Client: The target is an M67 family metallopeptidase from the Terrabacteria group.

Target sequence: MVELPRTLYEEIVGHAQAGWPDEVCGLIGGQSRPDRTYRIANTAETPQVRYLMDPAEQFAAMMDIEGRGWVLYGIYHSHPSTEAYPSATDRGLAFYPDAVYLICSLADREKPVLRAFMIIDDEVREQGLRITEADPGAPDSSKVRSTFP

Starting minibinder: QEEKEKQIESFKKALRLMKKYIEKRKAKGGPIDSKLIRNFLRYLVRTMSSRSREEKREAFEEVVTDEEFQELFDEVVEEEEERRRRRRRRRR

The predicted pose of the binder on its target:
Amino acid sequence: MVELPRTLYEEIVGHAQAGWPDEVCGLIGGQSRPDRTYRIANTAETPQVRYLMDPAEQFAAMMDIEGRGWVLYGIYHSHPSTEAYPSATDRGLAFYPDAVYLICSLADREKPVLRAFMIIDDEVREQGLRITEADPGAPDSSKVRSTFP
Amino acid sequence: QEEKEKQIESFKKALRLMKKYIEKRKAKGGPIDSKLIRNFLRYLVRTMSSRSREEKREAFEEVVTDEEFQELFDEVVEEEEERRRRRRRRRR
């Protein structure tokens, strides 16, 4: 089960929307939970159907993650026109078996779909995804949560 | 041809950042073979899969002189070549 704070969810979807019709990508730093997104430039030759993280930006983000005492919690990218599921190419470029892979589909731009996966040795295992509100344990962050369809 | 030069320059730029990071880590007595470094090298090597082993090594050696880092790079390149051989057999 991946518990993704709403603020990070909105950052990922907002990035995907802003980059449409190109794929976007980024990293997620954290420890036991996701804490921060890092937008990374997509340098693929055909960005509408592929992503390739700029290597320097990727490594710089990884250094920041480590410097905060975090691990690489996850990796995200978007599919501007296809479903939220890893392609064969996505699986072949999945080098972080301990990280969660999040894919945001904008096949219906009015209804973004975000799904989470573990990818280990080319095997895809979907993970449950729950969008969470502010941490109830933080005194100044405690807020009344609203739930609706 | 220009795309190939851009690809190699991007590879070298990432290696320069890694070099600085590894130097800092060694100064603090830390190992260079960490999960972070190894996984990023795997990513970097696979993004260069259209280049020969010799082309990757030449570009790498232009930036990196640290013997321990070179040994890690060689291990990762060999791992990637073995992975590609296994995938070709399974996809037949």
């Amino acid at each position: 089960m991946v518990e993704l704070p709403r603020t990070l969810y909105e950052e990922i979807v907002g990035h995907a929307q802003a980059g449409w019709p190109d794929e976007v990508c980024g990293l997620i730093g954290g420890q036991s939970r996701p804490d921060r997104t890092y937008r990374i430039a997509n340098t693929a030759e055909t960005p509408q159907v592929r992503y390739l993280m700029d290597p320097a930006e990727q490594f710089a983000a990884m250094m920041d993650i480590e410097g905060r005492g975090w691990v690489l919690y996850g990796i995200y990218h978007s599919h501007p026109s296809t479903e939220a599921y890893p392609s064969a190419t996505d699986r072949g470029l999945a080098f972080y078996p301990d990280a969660v892979y999040l894919i945001c589909s904008l096949a219906d731009r009015e209804k973004p779909v975000l799904r989470a996966f573990m990818i280990i040795d080319d095997e895809v295992r979907e993970q449950g995804l729950r969008i969470t509100e502010a941490d109830p344990g933080a005194p100044d962050s405690s807020k009344v949560r609203s739930t609706f369809p | 041809q220009e795309e190939k030069e851009k690809q190699i320059e991007s590879f070298k730029k990432a290696l320069r950042l890694m070099k600085k990071y590894i130097e800092k880590r060694k100064a603090k007595g830390g190992p260079i073979d960490s999960k972070l470094i190894r996984n990023f090298l795997r990513y970097l090597v696979r993004t260069m899969s259209s280049r020969s082993r010799e082309e990757k090594r030449e570009a790498f050696e232009e930036v990196v002189t640290d013997e321990e880092f070179q040994e890690l790079f060689d291990e990762v390149v060999e791992e990637e070549e073995e992975r590609r051989r296994r995938r070709r057999r399974r996809r037949r």

Consultant: All structures here are computed, so every effect on binding is a prediction, not a measurement.

Client: Does the variant with Ala14Gly and Met18Val hold the target more tightly?

Consultant: Seemingly not; its predicted grip loosens. Both positions are in the binder's first helix. Ala14 rests against the target's Pro55, a contact glycine loses, while Val18 still meets the target's Phe59, as methionine does. Glycine also tends to destabilize helices, but either replacement could be responsible. The starting design remains the template for the next variant.

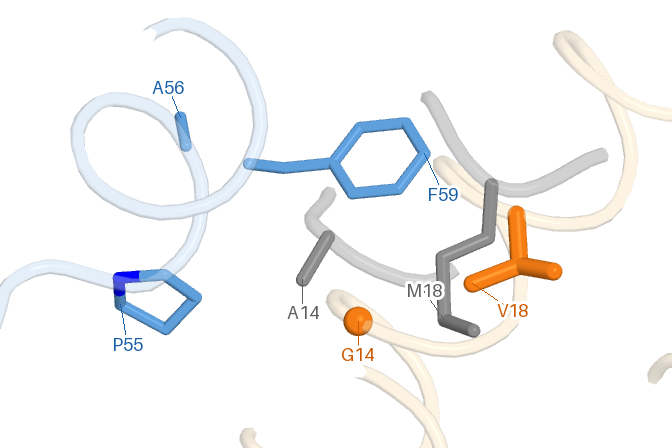
Ala14Gly and Met18Val near target Pro55, Ala56 and Phe59, with old side chains gray, new ones orange and target residues blue. Here and below, any dashes link polar atoms that lie close in one sampled model; the text follows the consensus of the predictions, so the two can differ.

Client: What's the binding verdict on Ala14Arg?

Consultant: Very unfavorable: much weaker predicted binding. The model cannot place this binder on the target with confidence, so there are no new contacts to interpret. Alanine's methyl group sits against the target's Pro55, and a long, charged arginine probably has no room there.

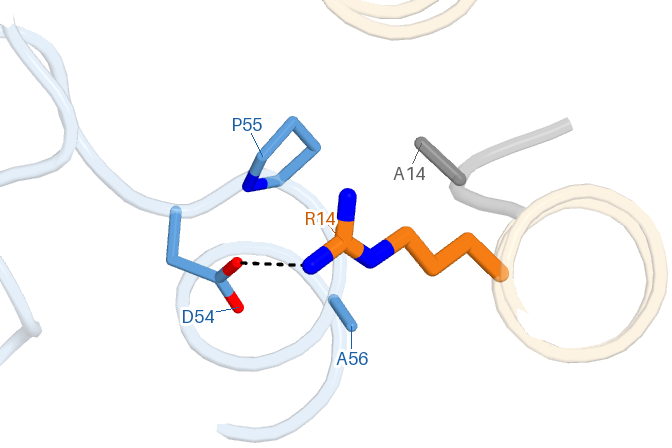
Ala14Arg with target Asp54, Pro55 and Ala56.

Client: Does the Tyr43Leu variant bind less well than the template?

Consultant: Yes, less well, by prediction. Tyr43, in the binder's second helix, lies against the target's Gln58 and Phe95 and hydrogen-bonds to the backbone of its Met53. Leucine keeps the packing but cannot make that bond, which may explain the loss.

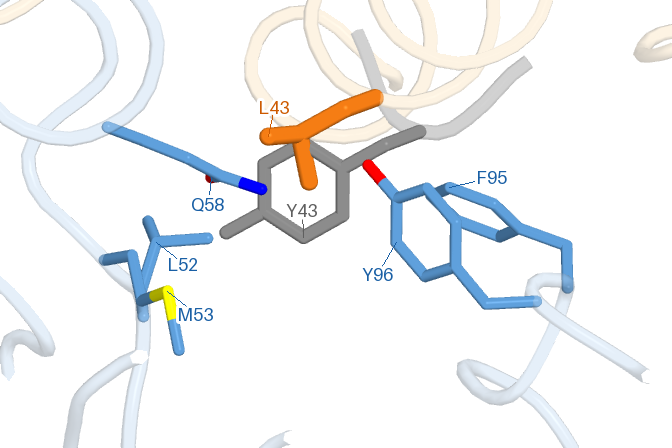
Tyr43Leu among target Leu52, Met53, Gln58, Phe95 and Tyr96.

Client: Lys13Glu with Arg42Ile: good idea or bad idea for binding?

Consultant: Bad idea, it seems; predicted binding drops. Position 13 touches the target's Ala56 before and after, and position 42 likewise keeps the target's Phe95, so the contacts don't explain it. The pair makes the binder more negative, which might suit this acidic target poorly, but their effects can't be separated.

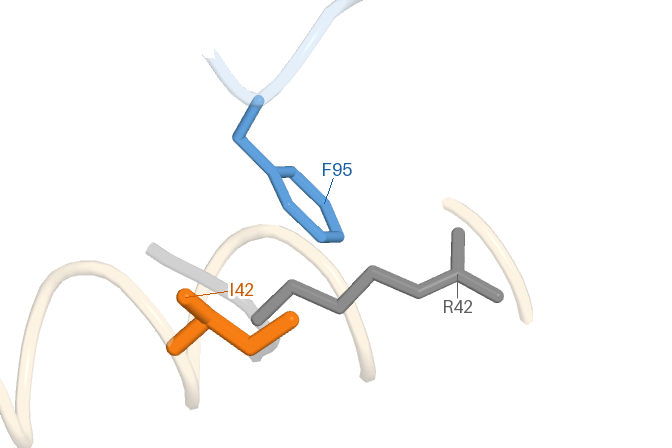
Arg42Ile beside target Phe95.

Client: Rate Lys20Glu for its effect on binding.

Consultant: Beneficial, most likely, with stronger predicted binding. Neither residue at this first-helix position makes steady contact with the target, so the interface offers no explanation. Glutamate might ease repulsion among the binder's own nearby lysines and arginines. This variant becomes the template.

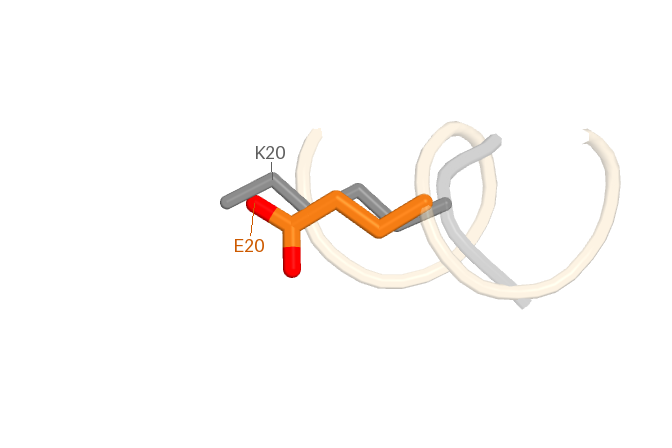
Lys20Glu, with no target residue close enough to draw.

Client: Does the Asn39Gly variant hold on more tightly?

Consultant: Seemingly not; its predicted grip loosens sharply. The binder's Asn39 leans on the target's Tyr96, whereas glycine only grazes that residue and neighboring Phe95. A new salt bridge from binder Arg25 to target Glu66 doesn't compensate. Removing the side chain probably leaves a gap and makes the second helix less stable.

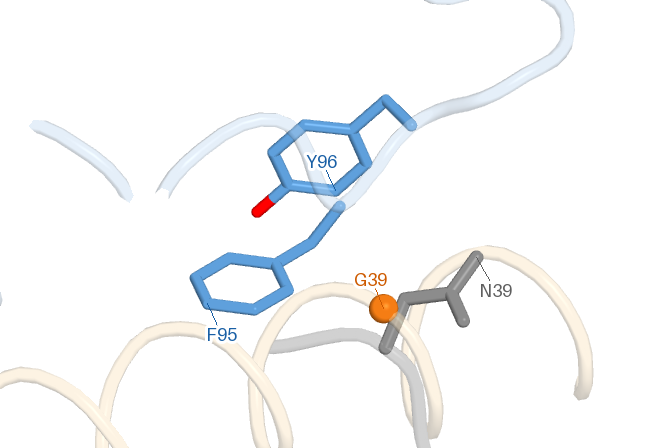
Asn39Gly beside target Phe95 and Tyr96.

Client: What's the verdict on Asp33Asn together with Leu44Gln?

Consultant: Favorable: stronger predicted binding. In the binder's loop, Asp33 has no steady target contact, but Asn33 touches the target's Glu66, perhaps because it no longer carries a repelling charge. Gln44 keeps leucine's contact with the target's Pro55 and adds a hydrogen bond to its Gln58. Binder Arg25 also forms a salt bridge with Glu66. Neither replacement can take sole credit, and both enter the template.

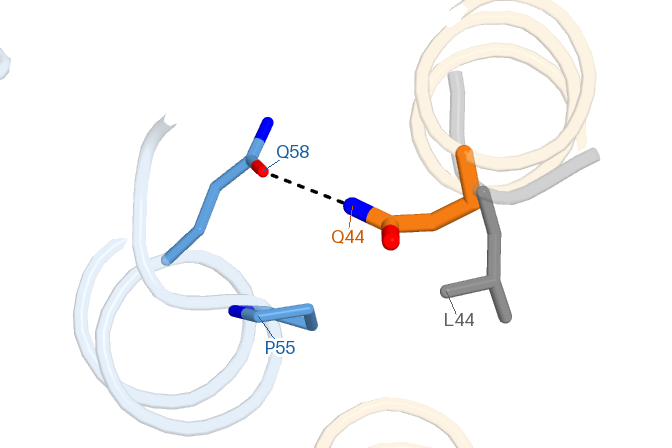
Leu44Gln beside target Pro55 and Gln58.

Client: Does the Phe40His variant bind less well than this template?

Consultant: Yes, far less well, the prediction says. Phe40, in the binder's second helix, nestles among the target's Pro55, Gln58, Phe59 and Met62. Histidine retains only Phe59. Its smaller, more polar ring seems a poor filling for this largely nonpolar site.

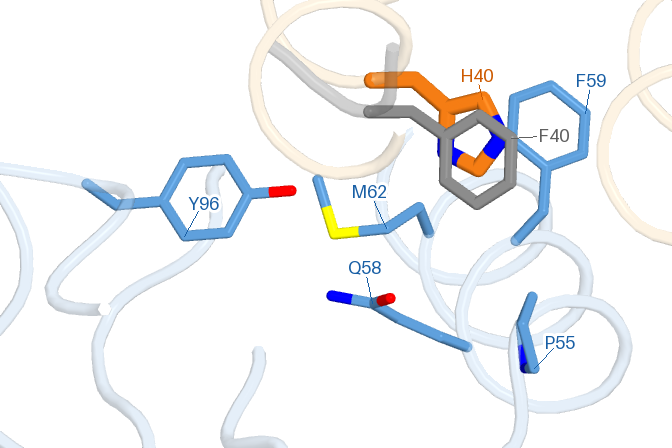
Phe40His among target Pro55, Gln58, Phe59, Met62 and Tyr96.

Client: Leu17Gln with Tyr21Arg: good idea or bad?

Consultant: Apparently bad; computed affinity falls. In the binder's first helix, Leu17 covers the target's Ala56 and Phe59, while glutamine keeps only Ala56. Tyr21 touches the target's Met63 and hydrogen-bonds to its Glu66. Arginine lies along target Phe59, Ala60 and Met63 without pairing with Glu66. Lost nonpolar cover, the lost hydrogen bond or both could be the cause.

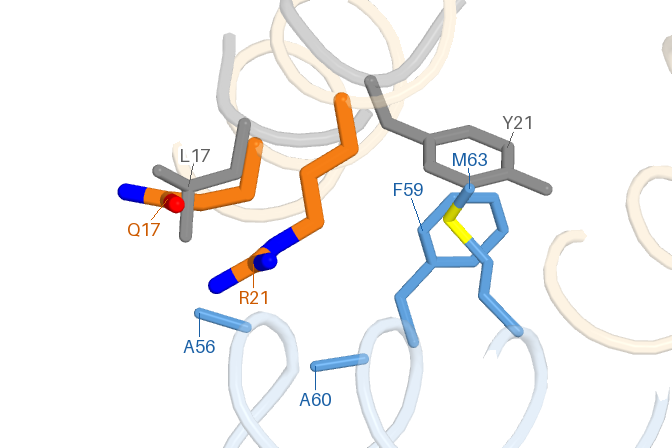
Leu17Gln and Tyr21Arg near target Ala56, Phe59, Ala60 and Met63, with the old binder laid onto the new pose.

Client: Rate Met18Val on its own.

Consultant: Harmful to predicted binding, most likely. The binder's Met18 reaches the target's Phe59, which the shorter valine only brushes here. Valine's branched side chain is also less suited to a helix. This suggests it contributes to the loss when paired with Ala14Gly, although that template differs.

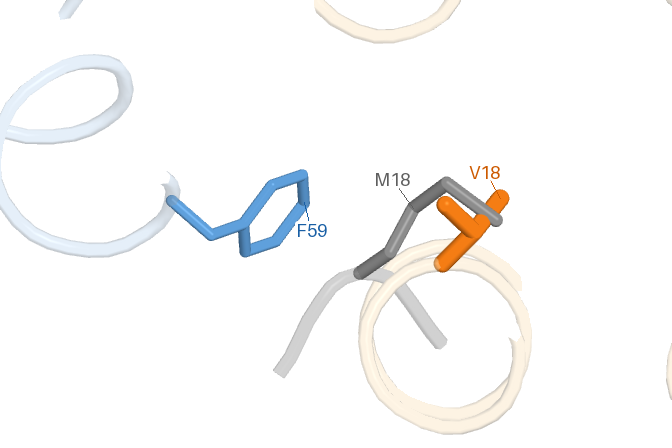
Met18Val beside target Phe59.

Client: Does the variant with Tyr43Phe and Gln44Ala grip more tightly?

Consultant: Seemingly not; it is predicted to hold far more loosely. In this template, binder Tyr43 touches the target's Met53, Gln58 and Tyr96. Phenylalanine, lacking the hydroxyl, meets Pro55, Gln58 and Phe95 instead. Ala44 gives up both the contact with Pro55 and the hydrogen bond to Gln58, and binder Phe40 loses touch with those same residues. The whole patch appears disturbed, though the blame can't be divided.

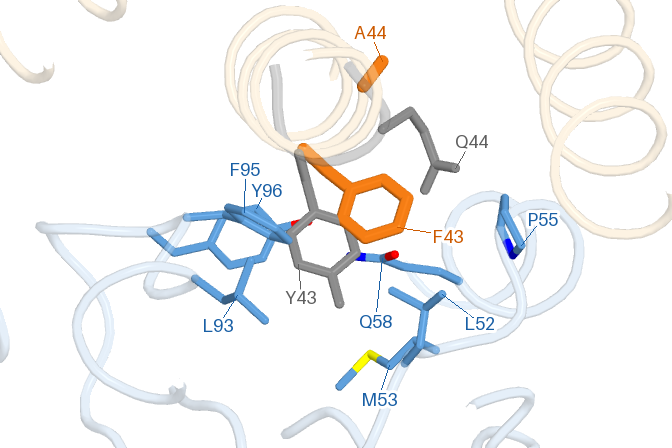
Tyr43Phe and Gln44Ala among target Leu52, Met53, Pro55, Gln58, Leu93, Phe95 and Tyr96.

Client: What's the binding verdict on Phe40Tyr?

Consultant: Strongly unfavorable: much weaker modeled binding. Tyrosine still meets the target's Gln58, Phe59 and Met62, and it hydrogen-bonds to the backbone of Pro55. But its ring no longer rests on that proline, and neither does binder Gln44. The hydroxyl probably costs more to bury and accommodate than its bond repays. As with histidine, a polar group seems unwelcome here.

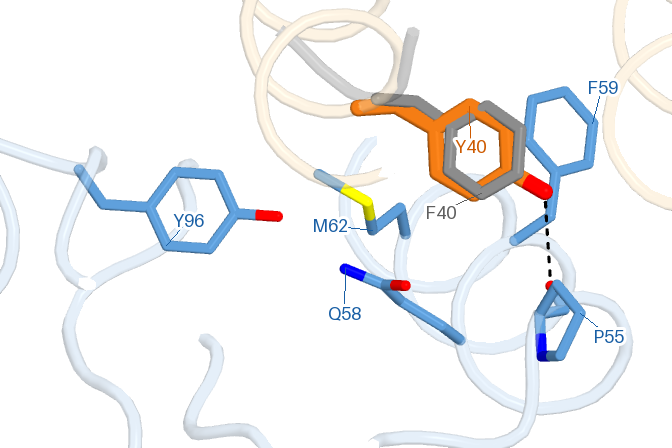
Phe40Tyr among target Pro55, Gln58, Phe59, Met62 and Tyr96.

Client: Does the Leu36Met variant bind less well than the template?

Consultant: No, it is predicted to bind better. Leu36, early in the binder's second helix, touches the target's Phe59, Met62 and Glu66. Methionine keeps the nonpolar partners and leaves Glu66, while binder Ile37 gains contact with Phe59. A flexible, unbranched chain may let the helix settle more comfortably on this patch. Met36 joins the template.

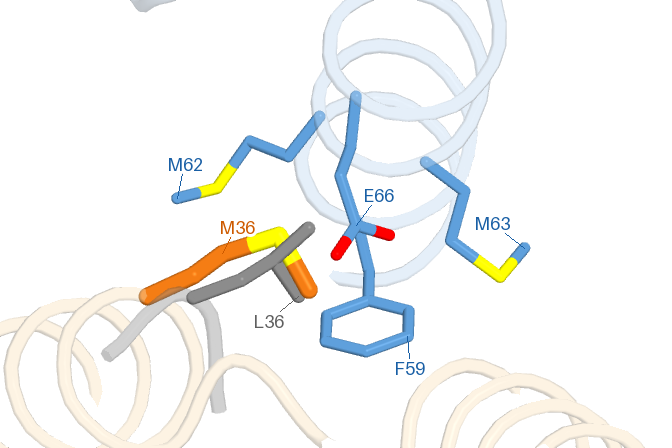
Leu36Met near target Phe59, Met62, Met63 and Glu66.

Client: Met18Val with Met36 in place: good idea or bad?

Consultant: Bad, by prediction; binding drops. Valine again makes only glancing contact with the target's Phe59, and the binder's Ser10, Lys13 and Ala14 lose contacts around target Pro55 and Ala56. A new salt bridge from Lys13 to target Asp54 isn't enough. Methionine's length seems to help seat the first helix.

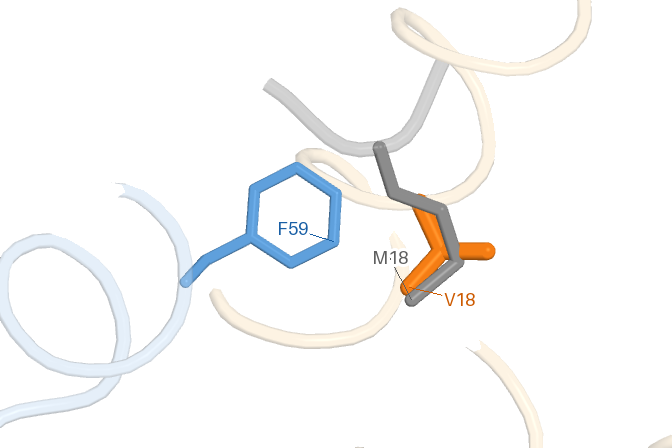
Met18Val next to target Phe59.

Client: Rate Asn39Gly on the current template.

Consultant: Harmful, most likely, though the predicted loss is smaller than before. Glycine gives up asparagine's packing against the target's Tyr96, but this time its backbone hydrogen-bonds to that residue. The bond may soften the loss without making up for the missing side chain.

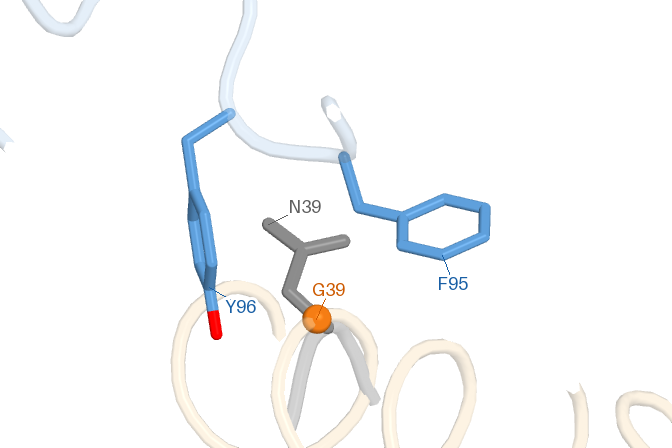
Asn39Gly next to target Phe95 and Tyr96.

Client: Does the Ile32Leu variant hold the target more tightly?

Consultant: Seemingly not; the modeled grip weakens. Neither residue in this binder loop steadily touches the target. Elsewhere, binder Ile37 loses contact with target Phe59 and binder Tyr21 gains it. The loop may influence how the helices sit, but the contacts give no clear reason.

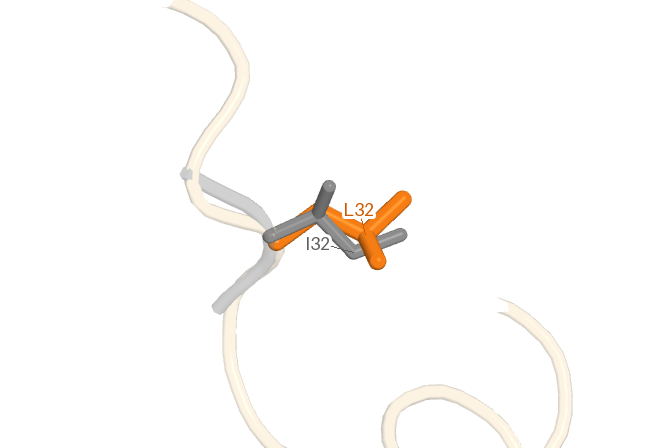
Ile32Leu, with no target residue near enough to show.

Client: What's the verdict on Tyr43Val?

Consultant: Very unfavorable: predicted binding is far weaker. Here the binder's Tyr43 spans the target's Met53, Leu93 and Phe95 and hydrogen-bonds to the Met53 backbone. Valine keeps only Phe95. Taken with the leucine variant, this suggests the site rewards both tyrosine's reach and its hydroxyl.

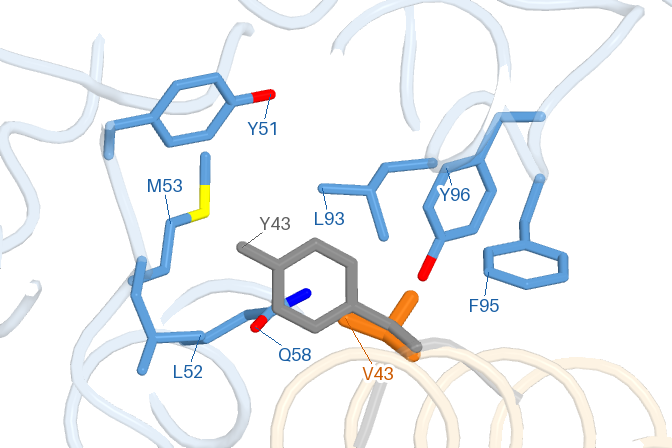
Tyr43Val among target Tyr51, Leu52, Met53, Gln58, Leu93, Phe95 and Tyr96.

Client: Does the Met48Asn variant bind less well than the template?

Consultant: No, about as well, according to the prediction. Neither side chain at this second-helix position has a steady target contact. Binder Gln7 gains a hydrogen bond to target Thr43, while binder Arg46 loses its bond to the backbone of target Gly92, and such shifts may cancel. The template keeps Met48.

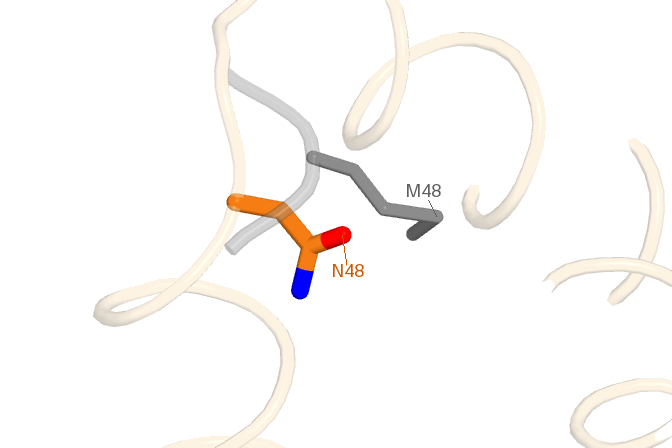
Met48Asn, with no target residue close enough to draw.

Client: Which design is best overall?

Consultant: The one carrying Lys20Glu, Asp33Asn, Leu36Met and Leu44Gln. It is predicted to bind far better than the starting design, and its interface is modeled with confidence.

Final sequence: QEEKEKQIESFKKALRLMKEYIEKRKAKGGPINSKMIRNFLRYQVRTMSSRSREEKREAFEEVVTDEEFQELFDEVVEEEEERRRRRRRRRR

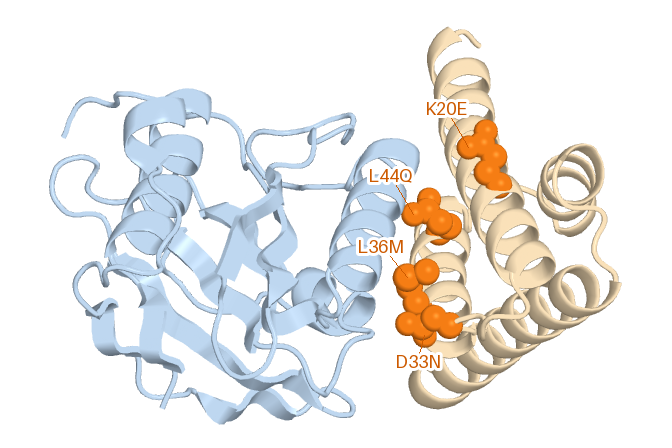
The whole final complex, with the target pale blue, the binder pale orange and side chains that differ from the start as orange spheres.

Client: So what does this target want from a binder?

Consultant: The predictions favor close nonpolar cover for the target's helix from Pro55 to Met63, especially Phe59. On the binder, that means phenylalanine at 40, flexible methionines at 18 and 36, and a small alanine at 14, supported by Leu17 and Ile37. Against the target's loops, they favor tyrosine at 43, which reaches the Met53 backbone, and asparagine over glycine at 39, beside Tyr96.

Polar partners complete the modeled interface: binder Gln44 with target Gln58, binder Tyr21 and Arg25 with target Glu66, binder Lys35 with target Asp98, and binder Arg46 with the target's Gly92 backbone. Gln44 and Asn33 are favored only as a pair. Away from the interface, Glu20 and Ile32 are preferred for reasons the contacts leave open.

The predictions argue against arginine at 14, polar rings at 40, and shorter side chains at 18, 39 and 43. A new hydrogen bond or salt bridge is not expected to help much if it costs the packing around it.